# Substitutions in a minibinder against a SnoaL-like domain-containing protein

The starting design was an 83-residue minibinder that rested a strand, a helix and adjoining loops against its target, a bacterial SnoaL-like domain-containing protein.

Target sequence: MAQIIKNVVVNPPINSTNETALKNIDTIIEFFSLYLKDKEKFYSLWVENEPAVITPFVADDVAVCRQVELAGWDAVKTFWDPIFDWKGKFDWTIDEIIPGEDPNVIITKARSDIDADTTETFGNVHLKYNGKYLQVFKFENGKVKSFEEYYDTNFLNKQFSK

Starting binder: QTFRLKPFDANDKDDTGFRRFIRQAREILEAGEKGEMPRFFLMILLQLLKRMLKEVIEAGDESRARELRKAIARAEAVIARQQ

Predicted structure:
Amino acid sequence: MAQIIKNVVVNPPINSTNETALKNIDTIIEFFSLYLKDKEKFYSLWVENEPAVITPFVADDVAVCRQVELAGWDAVKTFWDPIFDWKGKFDWTIDEIIPGEDPNVIITKARSDIDADTTETFGNVHLKYNGKYLQVFKFENGKVKSFEEYYDTNFLNKQFSK
Amino acid sequence: QTFRLKPFDANDKDDTGFRRFIRQAREILEAGEKGEMPRFFLMILLQLLKRMLKEVIEAGDESRARELRKAIARAEAVIARQQ
């Protein structure tokens, strides 16, 4: 049975007795709740020093599968600042929360519901996309240290190649 | 293999961070020129290069600014070819 927590649809939660994991899961739900809502609050969830984003997942040919790590606040803000300027809808459904043996490592399976006008950085495309994602969150002292995301890069590339 | 892209401190006179950043950006651009990098990410890279150029100009470092302008022009060319 799905729950709605801070405007995020959350499918049945994983029962965990680890207090650190439970607090980190609360932060993840808040993280997803803040898209297009409150950029300053969103950045407050991240570590003060050396946050990182790991994306896109790129499979170019049969021999090579690649990612990019964007490290440091300038890179992280360059990634998200333009997204927070989108106008419209960017809602999340969390289908599964998978805490690791290390309570500071948590995997989510989630879906986006995007219906938004993007900005000049993204070619002013109107994006209507119900995506499916796997995310790896790594925490440090209750803050997001790194965020790794896997999604359908082929669809996004087609949307931004106009 | 994972590409990495980490900004440098424009006020740090030691060129180690700057040379690393430029190497990292060039590796991503080379992949983009081979069609091995999504246009979406190349647009993000271009924006980061421009942000770093602004900081370098404010720091008064003309040599680093020249190198960043070359990387920016290269990024713009790759993005345009993927139209």

The binder's first strand paired with a target strand, Phe3 and Leu5 making backbone hydrogen bonds along target Gln67, Glu69 and Ala71. From the binder's second helix, Phe40, Phe41 and Ile44 covered a hydrophobic surface that included target Val68, Phe79, Phe122 and Phe160, while binder Leu48 lay against a target helix.

All structures and binding effects here were computed, not measured, and may be mistaken. Each variant was built on the best design so far, the incumbent, and compared with it. Residues belong to the binder unless marked as the target's.

## p.Met52Phe

Predicted affinity for the p.Met52Phe variant went down. Met52, in the second helix, had only grazed target Asp74, and the variant could not be placed reliably on the target. A rigid ring may have fitted poorly where a flexible chain had been, but so marginal a contact explained little.

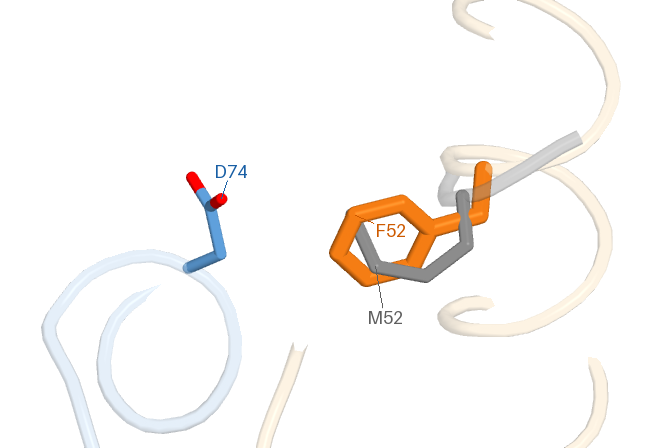
The p.Met52Phe substitution beside target Asp74, with the old side chain in gray, the new in orange and the target in blue. These views use one predicted model apiece and draw its polar contacts as dashes; the text counts only contacts that most of the models share.

## p.Phe41Arg

In the same helix, p.Phe41Arg greatly weakened predicted binding. Phe41 had rested against target Pro56, Val68 and Leu70, and with arginine no dependable bound arrangement emerged. The likely cost was burying a charge among nonpolar side chains that could not replace its surrounding water.

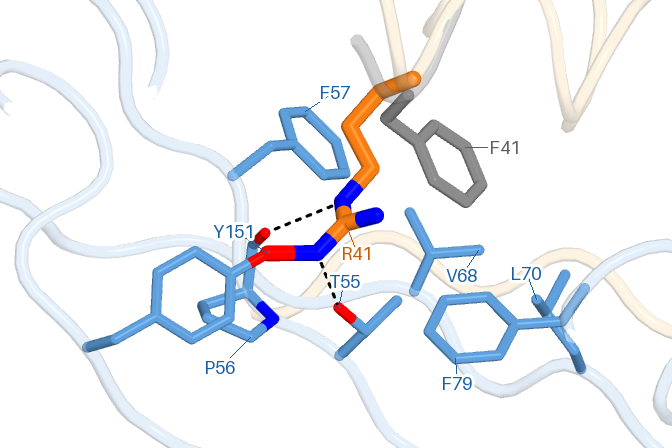
The p.Phe41Arg site, with target residues including Pro56, Val68 and Leu70.

## p.Phe40Met

Taken on its own, p.Phe40Met appeared to favor binding strongly in the prediction, and the variant became the incumbent. Methionine kept the ring's contacts with target Phe122 and Phe160, while its neighbors shifted. Arg39 exchanged hydrogen bonds to target Asn157 and Phe160 for one to the backbone of target Glu120, which Met43 also reached. Phe41 left target Leu70 and gained target Phe57.

A flexible, still hydrophobic side chain may have let the helix settle more comfortably against the target's aromatic rings.

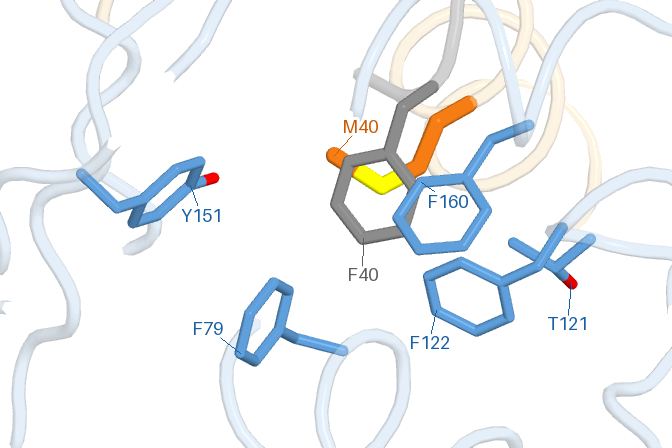
The p.Phe40Met site, with target residues including Phe79, Phe122 and Phe160.

## p.Met52Phe, revisited

Relative to the new incumbent, p.Met52Phe was predicted to bind far worse. Met52 again had only brushed target Asp74, and again the phenylalanine variant lacked a trustworthy placement. The substitution was thus unfavorable in both backgrounds, for reasons the target contacts did not reveal.

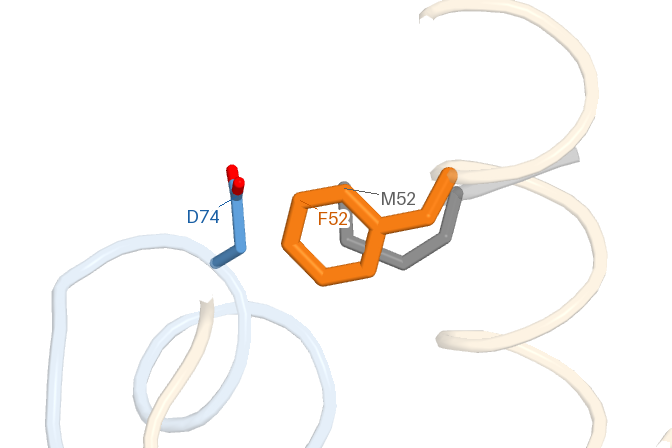
The p.Met52Phe substitution next to target Asp74.

## p.Phe3Thr

Predicted affinity fell sharply with p.Phe3Thr. Threonine suits strands, and it preserved the backbone hydrogen bonds to target Gln67 and Glu69, but the ring's contact with target Phe57 disappeared. Arg39 also lost its hold on target Glu120 and Ser161, and a new salt bridge from Arg4 to target Glu50 did not compensate. Strand pairing alone was apparently insufficient at this position.

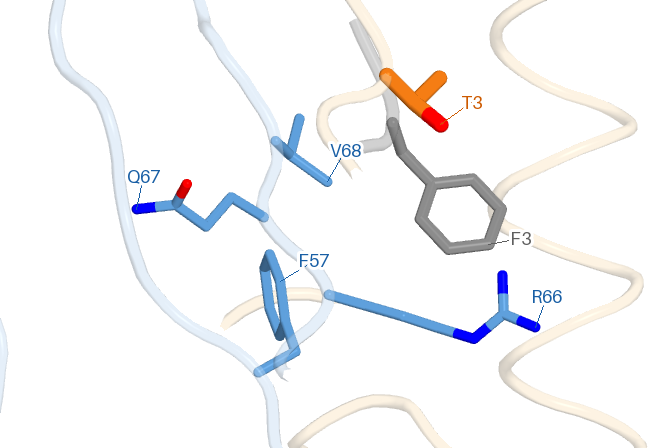
The p.Phe3Thr site with target Phe57, Arg66, Gln67 and Val68.

## p.Phe3Asn/p.Leu48Tyr

The paired substitutions p.Phe3Asn/p.Leu48Tyr greatly weakened modelled binding, leaving no reliable complex. Asparagine replaced the ring that had met target Phe57 with a small polar group, while tyrosine added bulk where leucine had met target Asp74 and Ala75. Either could have been harmful, and this variant could not separate them.

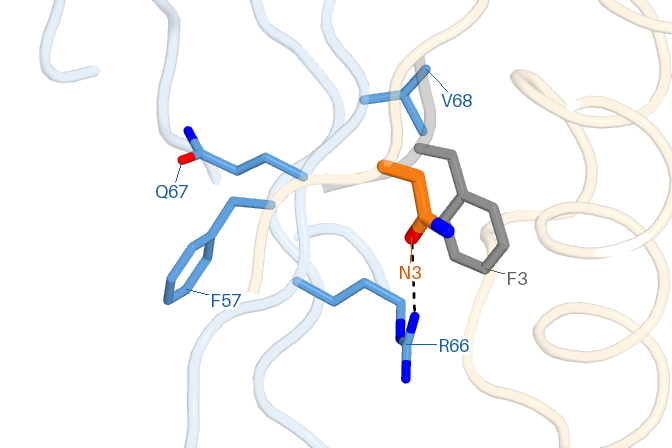
The p.Phe3Asn substitution with target Phe57, Arg66, Gln67 and Val68.

## p.Met37Glu

By itself, p.Met37Glu appeared to disfavor binding strongly in the calculation. Met37, in the loop before the second helix, had lain against target Phe57. The variant had no credible placement, but a carboxylate would plausibly be a poor partner for that nonpolar ring.

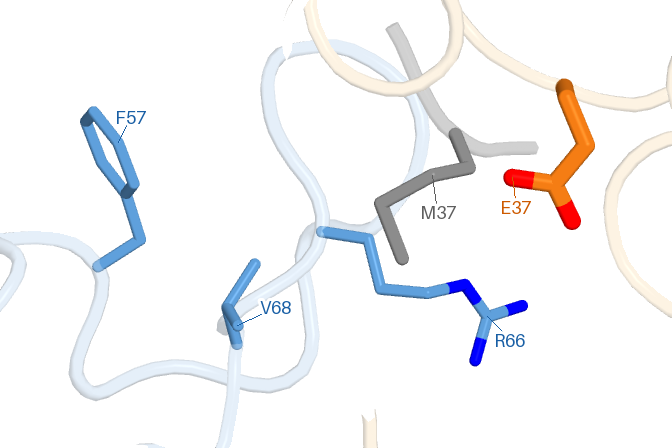
The p.Met37Glu site with target Phe57, Arg66 and Val68.

## p.Phe41Tyr

Compared with the incumbent, p.Phe41Tyr was expected to bind about equally well. Tyrosine retained the ring's contacts with target Thr55, Phe57 and Val68 and added a hydrogen bond to that threonine. The bond may only have repaid the cost of taking the hydroxyl out of water. Unlike arginine, another aromatic residue was tolerated, although Phe41 was kept.

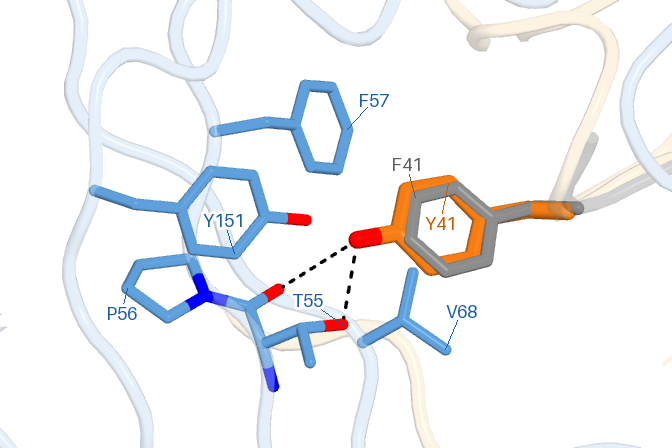
The p.Phe41Tyr site, with target residues including Thr55, Phe57 and Val68.

## p.Lys6Ser

Predicted affinity stayed about the same with p.Lys6Ser, which was not carried forward. Lys6, in the loop after the strand, had formed a salt bridge with target Glu50 and leaned on target Ala71. Serine lost the bridge and scarcely reached the alanine. Salt bridges open to water often contribute little, which may have been the case here.

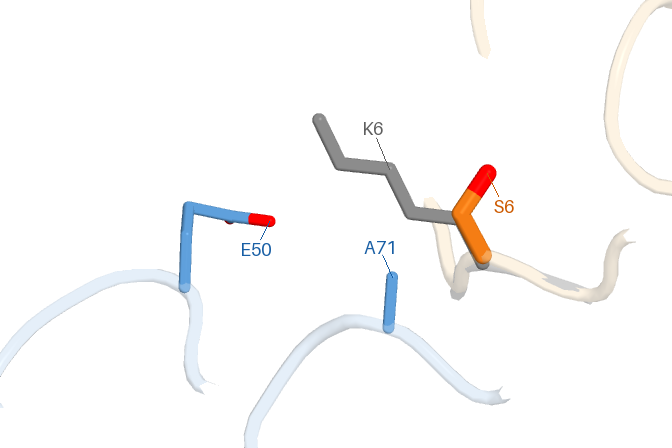
The p.Lys6Ser site with target Glu50 and Ala71.

## p.Phe3Met

In the binder's strand, p.Phe3Met weakened predicted binding. Methionine maintained the backbone pairing and touched target Arg66 and Val68, but target Phe57 lost contact with position 3, Met37 and Pro38. Together with the threonine variant, this suggested that a long hydrophobic chain could replace only part of what the aromatic ring provided.

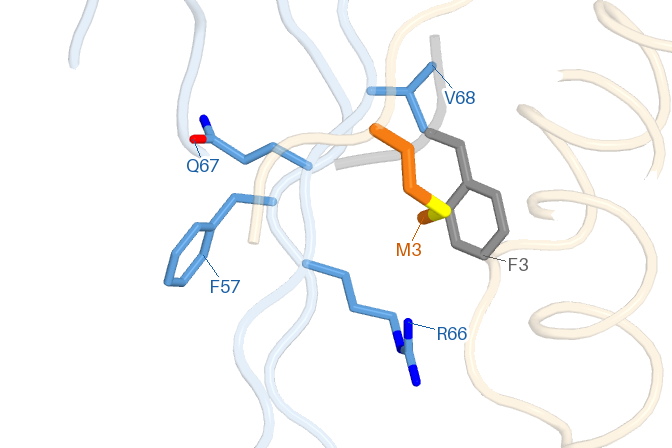
The p.Phe3Met site with target Phe57, Arg66, Gln67 and Val68.

## p.Leu48Met

Taken alone, p.Leu48Met appeared strongly unfavorable to modelled binding. Like leucine, methionine met target Asp74 and Ala75, and it also reached target Thr78, while Pro7 lost contact with target Ala75. These modest changes did not explain so large a loss, though leucine's branched shape may have mattered.

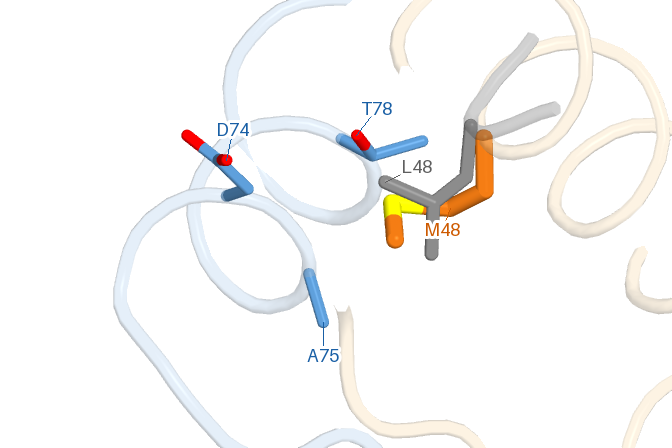
The p.Leu48Met site with target Asp74, Ala75 and Thr78.

## p.Gln47Ile

Relative to the incumbent, p.Gln47Ile was predicted to bind much the same. This second-helix position traded a hydrogen bond to target Thr121 for packing against target Thr78, and Arg51 lost its salt bridge to target Asp74. Gains and losses may have cancelled, and Gln47 remained.

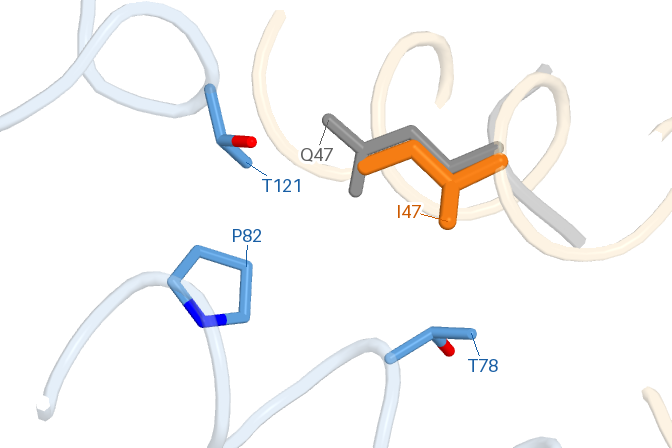
The p.Gln47Ile site with target Thr78, Pro82 and Thr121.

## p.Gln1Asn/p.Leu5Lys

Predicted affinity for p.Gln1Asn/p.Leu5Lys dropped steeply, and the bound position became uncertain. Both original residues had made backbone hydrogen bonds to the target strand, Gln1 with target Gln67 and Leu5 with target Glu69 and Ala71. Leu5 had also nestled against target Leu70, making a charge there the likelier cause, although neither substitution was tested alone.

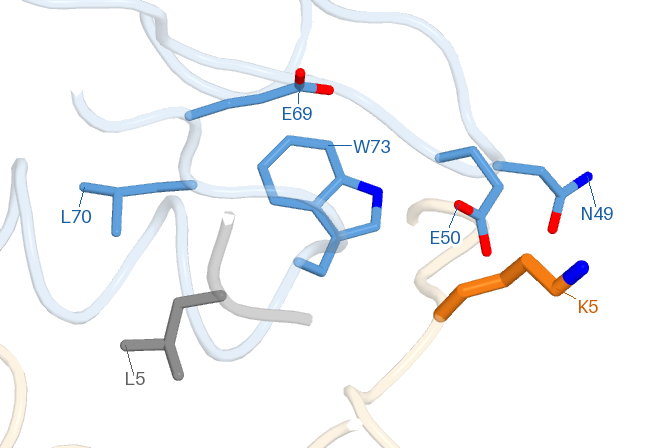
The p.Leu5Lys substitution, with the variant laid onto the earlier design's pose, near target residues including Glu69, Leu70 and Trp73.

## p.Leu48Glu

In the second helix, p.Leu48Glu greatly weakened computed binding. Leucine had sat against target Asp74 and Ala75, whereas glutamate yielded no convincing complex. Loss of nonpolar packing and repulsion from the target aspartate were both plausible contributors.

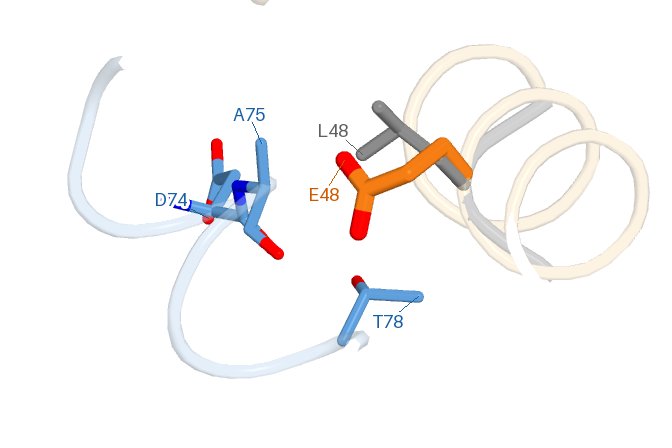
The p.Leu48Glu variant laid onto the earlier design's pose, with target Asp74, Ala75 and Thr78.

## p.Leu48His

On its own, p.Leu48His was predicted to disfavor binding strongly. Histidine kept the contacts with target Asp74 and Ala75 and added a hydrogen bond to the backbone of target Ala71. However, Leu5 parted from target Leu70, and Pro7 from target Asp74 and Ala75. Along with the methionine and glutamate results, this suggested that the site needed leucine's shape as well as its nonpolar character.

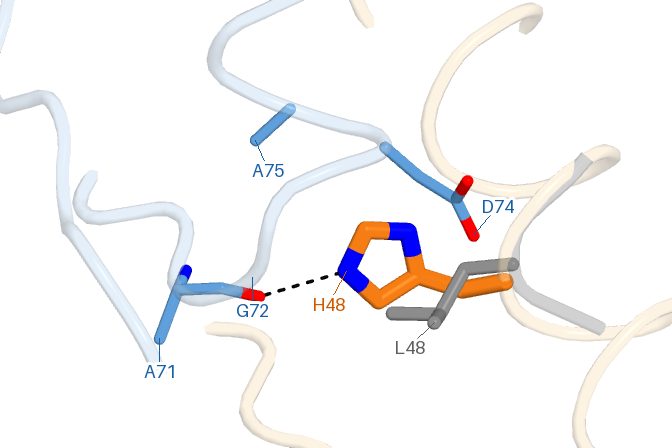
The p.Leu48His site, with the old binder laid onto the new pose, beside target Ala71, Gly72, Asp74 and Ala75.

## p.Met37Ile

Against the incumbent, p.Met37Ile was expected to bind far worse. Isoleucine still touched target Phe57, but Phe3 lost that ring, Pro38 lost target Asn157 and Phe41 lost target Val68. Branching close to the backbone may have disturbed the surrounding cluster. Given the glutamate result too, the position seemed to favor a chain both nonpolar and flexible.

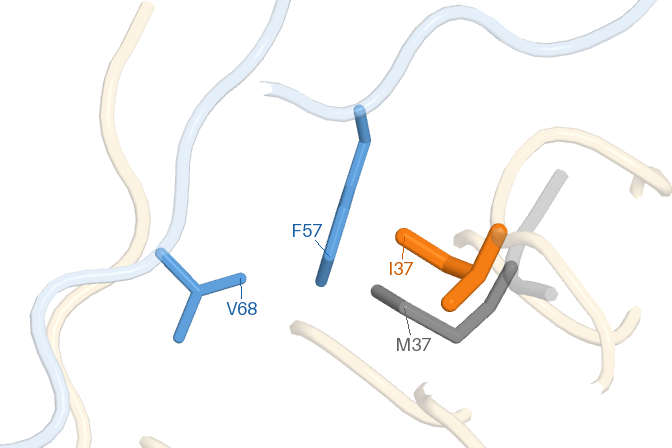
The p.Met37Ile site with target Phe57 and Val68.

## p.Arg26Gln/p.Ile28Phe

Predicted affinity went up with p.Arg26Gln/p.Ile28Phe, and both substitutions entered the incumbent. Neither of these first-helix positions had made a persistent target contact. Gln26 still made none, but Phe28 reached target Val68, and Phe3 gained contact with target Arg66. The larger ring plausibly extended the hydrophobic interface, although removing the charge at position 26 could also have helped, so neither could be credited alone.

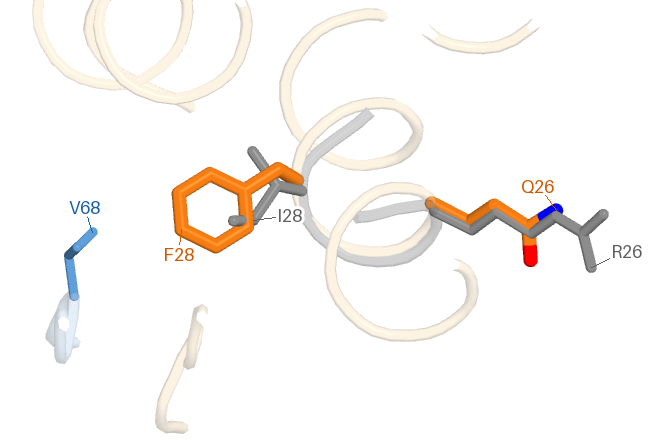
The p.Arg26Gln/p.Ile28Phe substitutions, shown with target Val68.

## p.Pro7Ala

In the loop after the strand, p.Pro7Ala strengthened predicted binding and was adopted. Proline had touched target Asp74 and Ala75, whereas alanine touched only the aspartate. Target Thr78 gained packing from Ile44 and lost a hydrogen bond from Arg51. Releasing proline's backbone constraint may have eased the fit, but the contacts alone did not establish the cause.

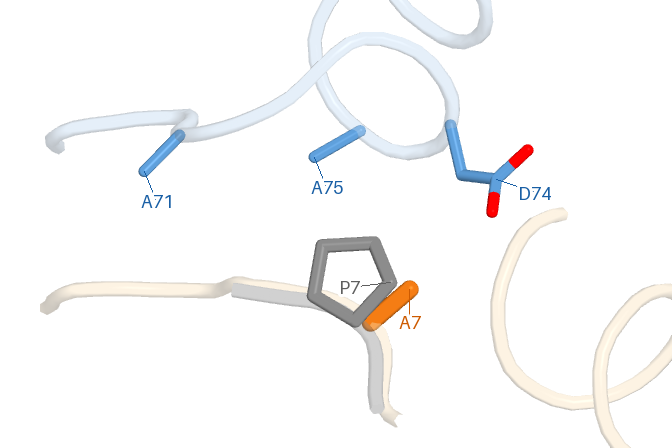
The p.Pro7Ala site with target Ala71, Asp74 and Ala75.

## The resulting design and the target's preferences

The best design overall carried p.Pro7Ala/p.Arg26Gln/p.Ile28Phe/p.Phe40Met. It was predicted to bind far better than the starting design, and its interface was modelled with confidence.

Final binder: QTFRLKAFDANDKDDTGFRRFIRQAQEFLEAGEKGEMPRMFLMILLQLLKRMLKEVIEAGDESRARELRKAIARAEAVIARQQ

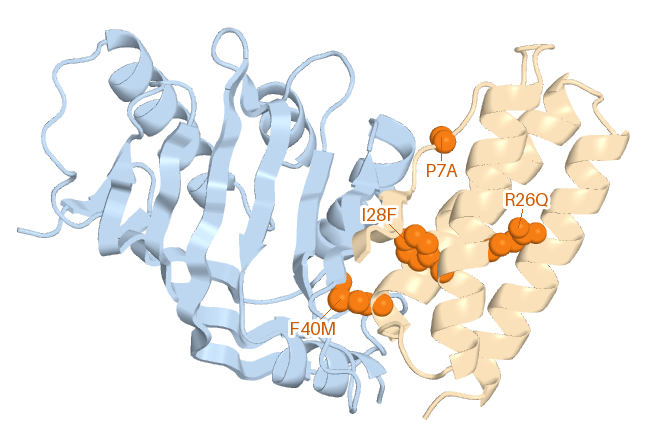
The whole final complex, with the target in pale blue, the binder in pale orange and the side chains that differ from the start as orange spheres.

The predictions favored a binder that paired its backbone with target Gln67 to Ala71 and supported that pairing with well-fitted hydrophobic side chains. Around target Phe57 and Val68, they preferred phenylalanine at binder position 3, methionine at 37 and either phenylalanine or tyrosine at 41. Leu5 against target Leu70 also seemed worth keeping. Methionine was preferred to phenylalanine at 40, among target Phe79, Phe122 and Phe160, and leucine to every alternative tried at 48, against the target helix. Alanine at 7 and the combination of Gln26 and Phe28 brought further predicted gains.

The polar contacts of Lys6 and Gln47 appeared replaceable, and new hydrogen bonds from positions 41 and 48 brought no net benefit. The predictions argued against charges at the hydrophobic positions, loss of the ring at 3 and phenylalanine at 52. At 37 and 48 they disfavored even conservative hydrophobic exchanges, suggesting that this target selected for side-chain shape as well as chemistry.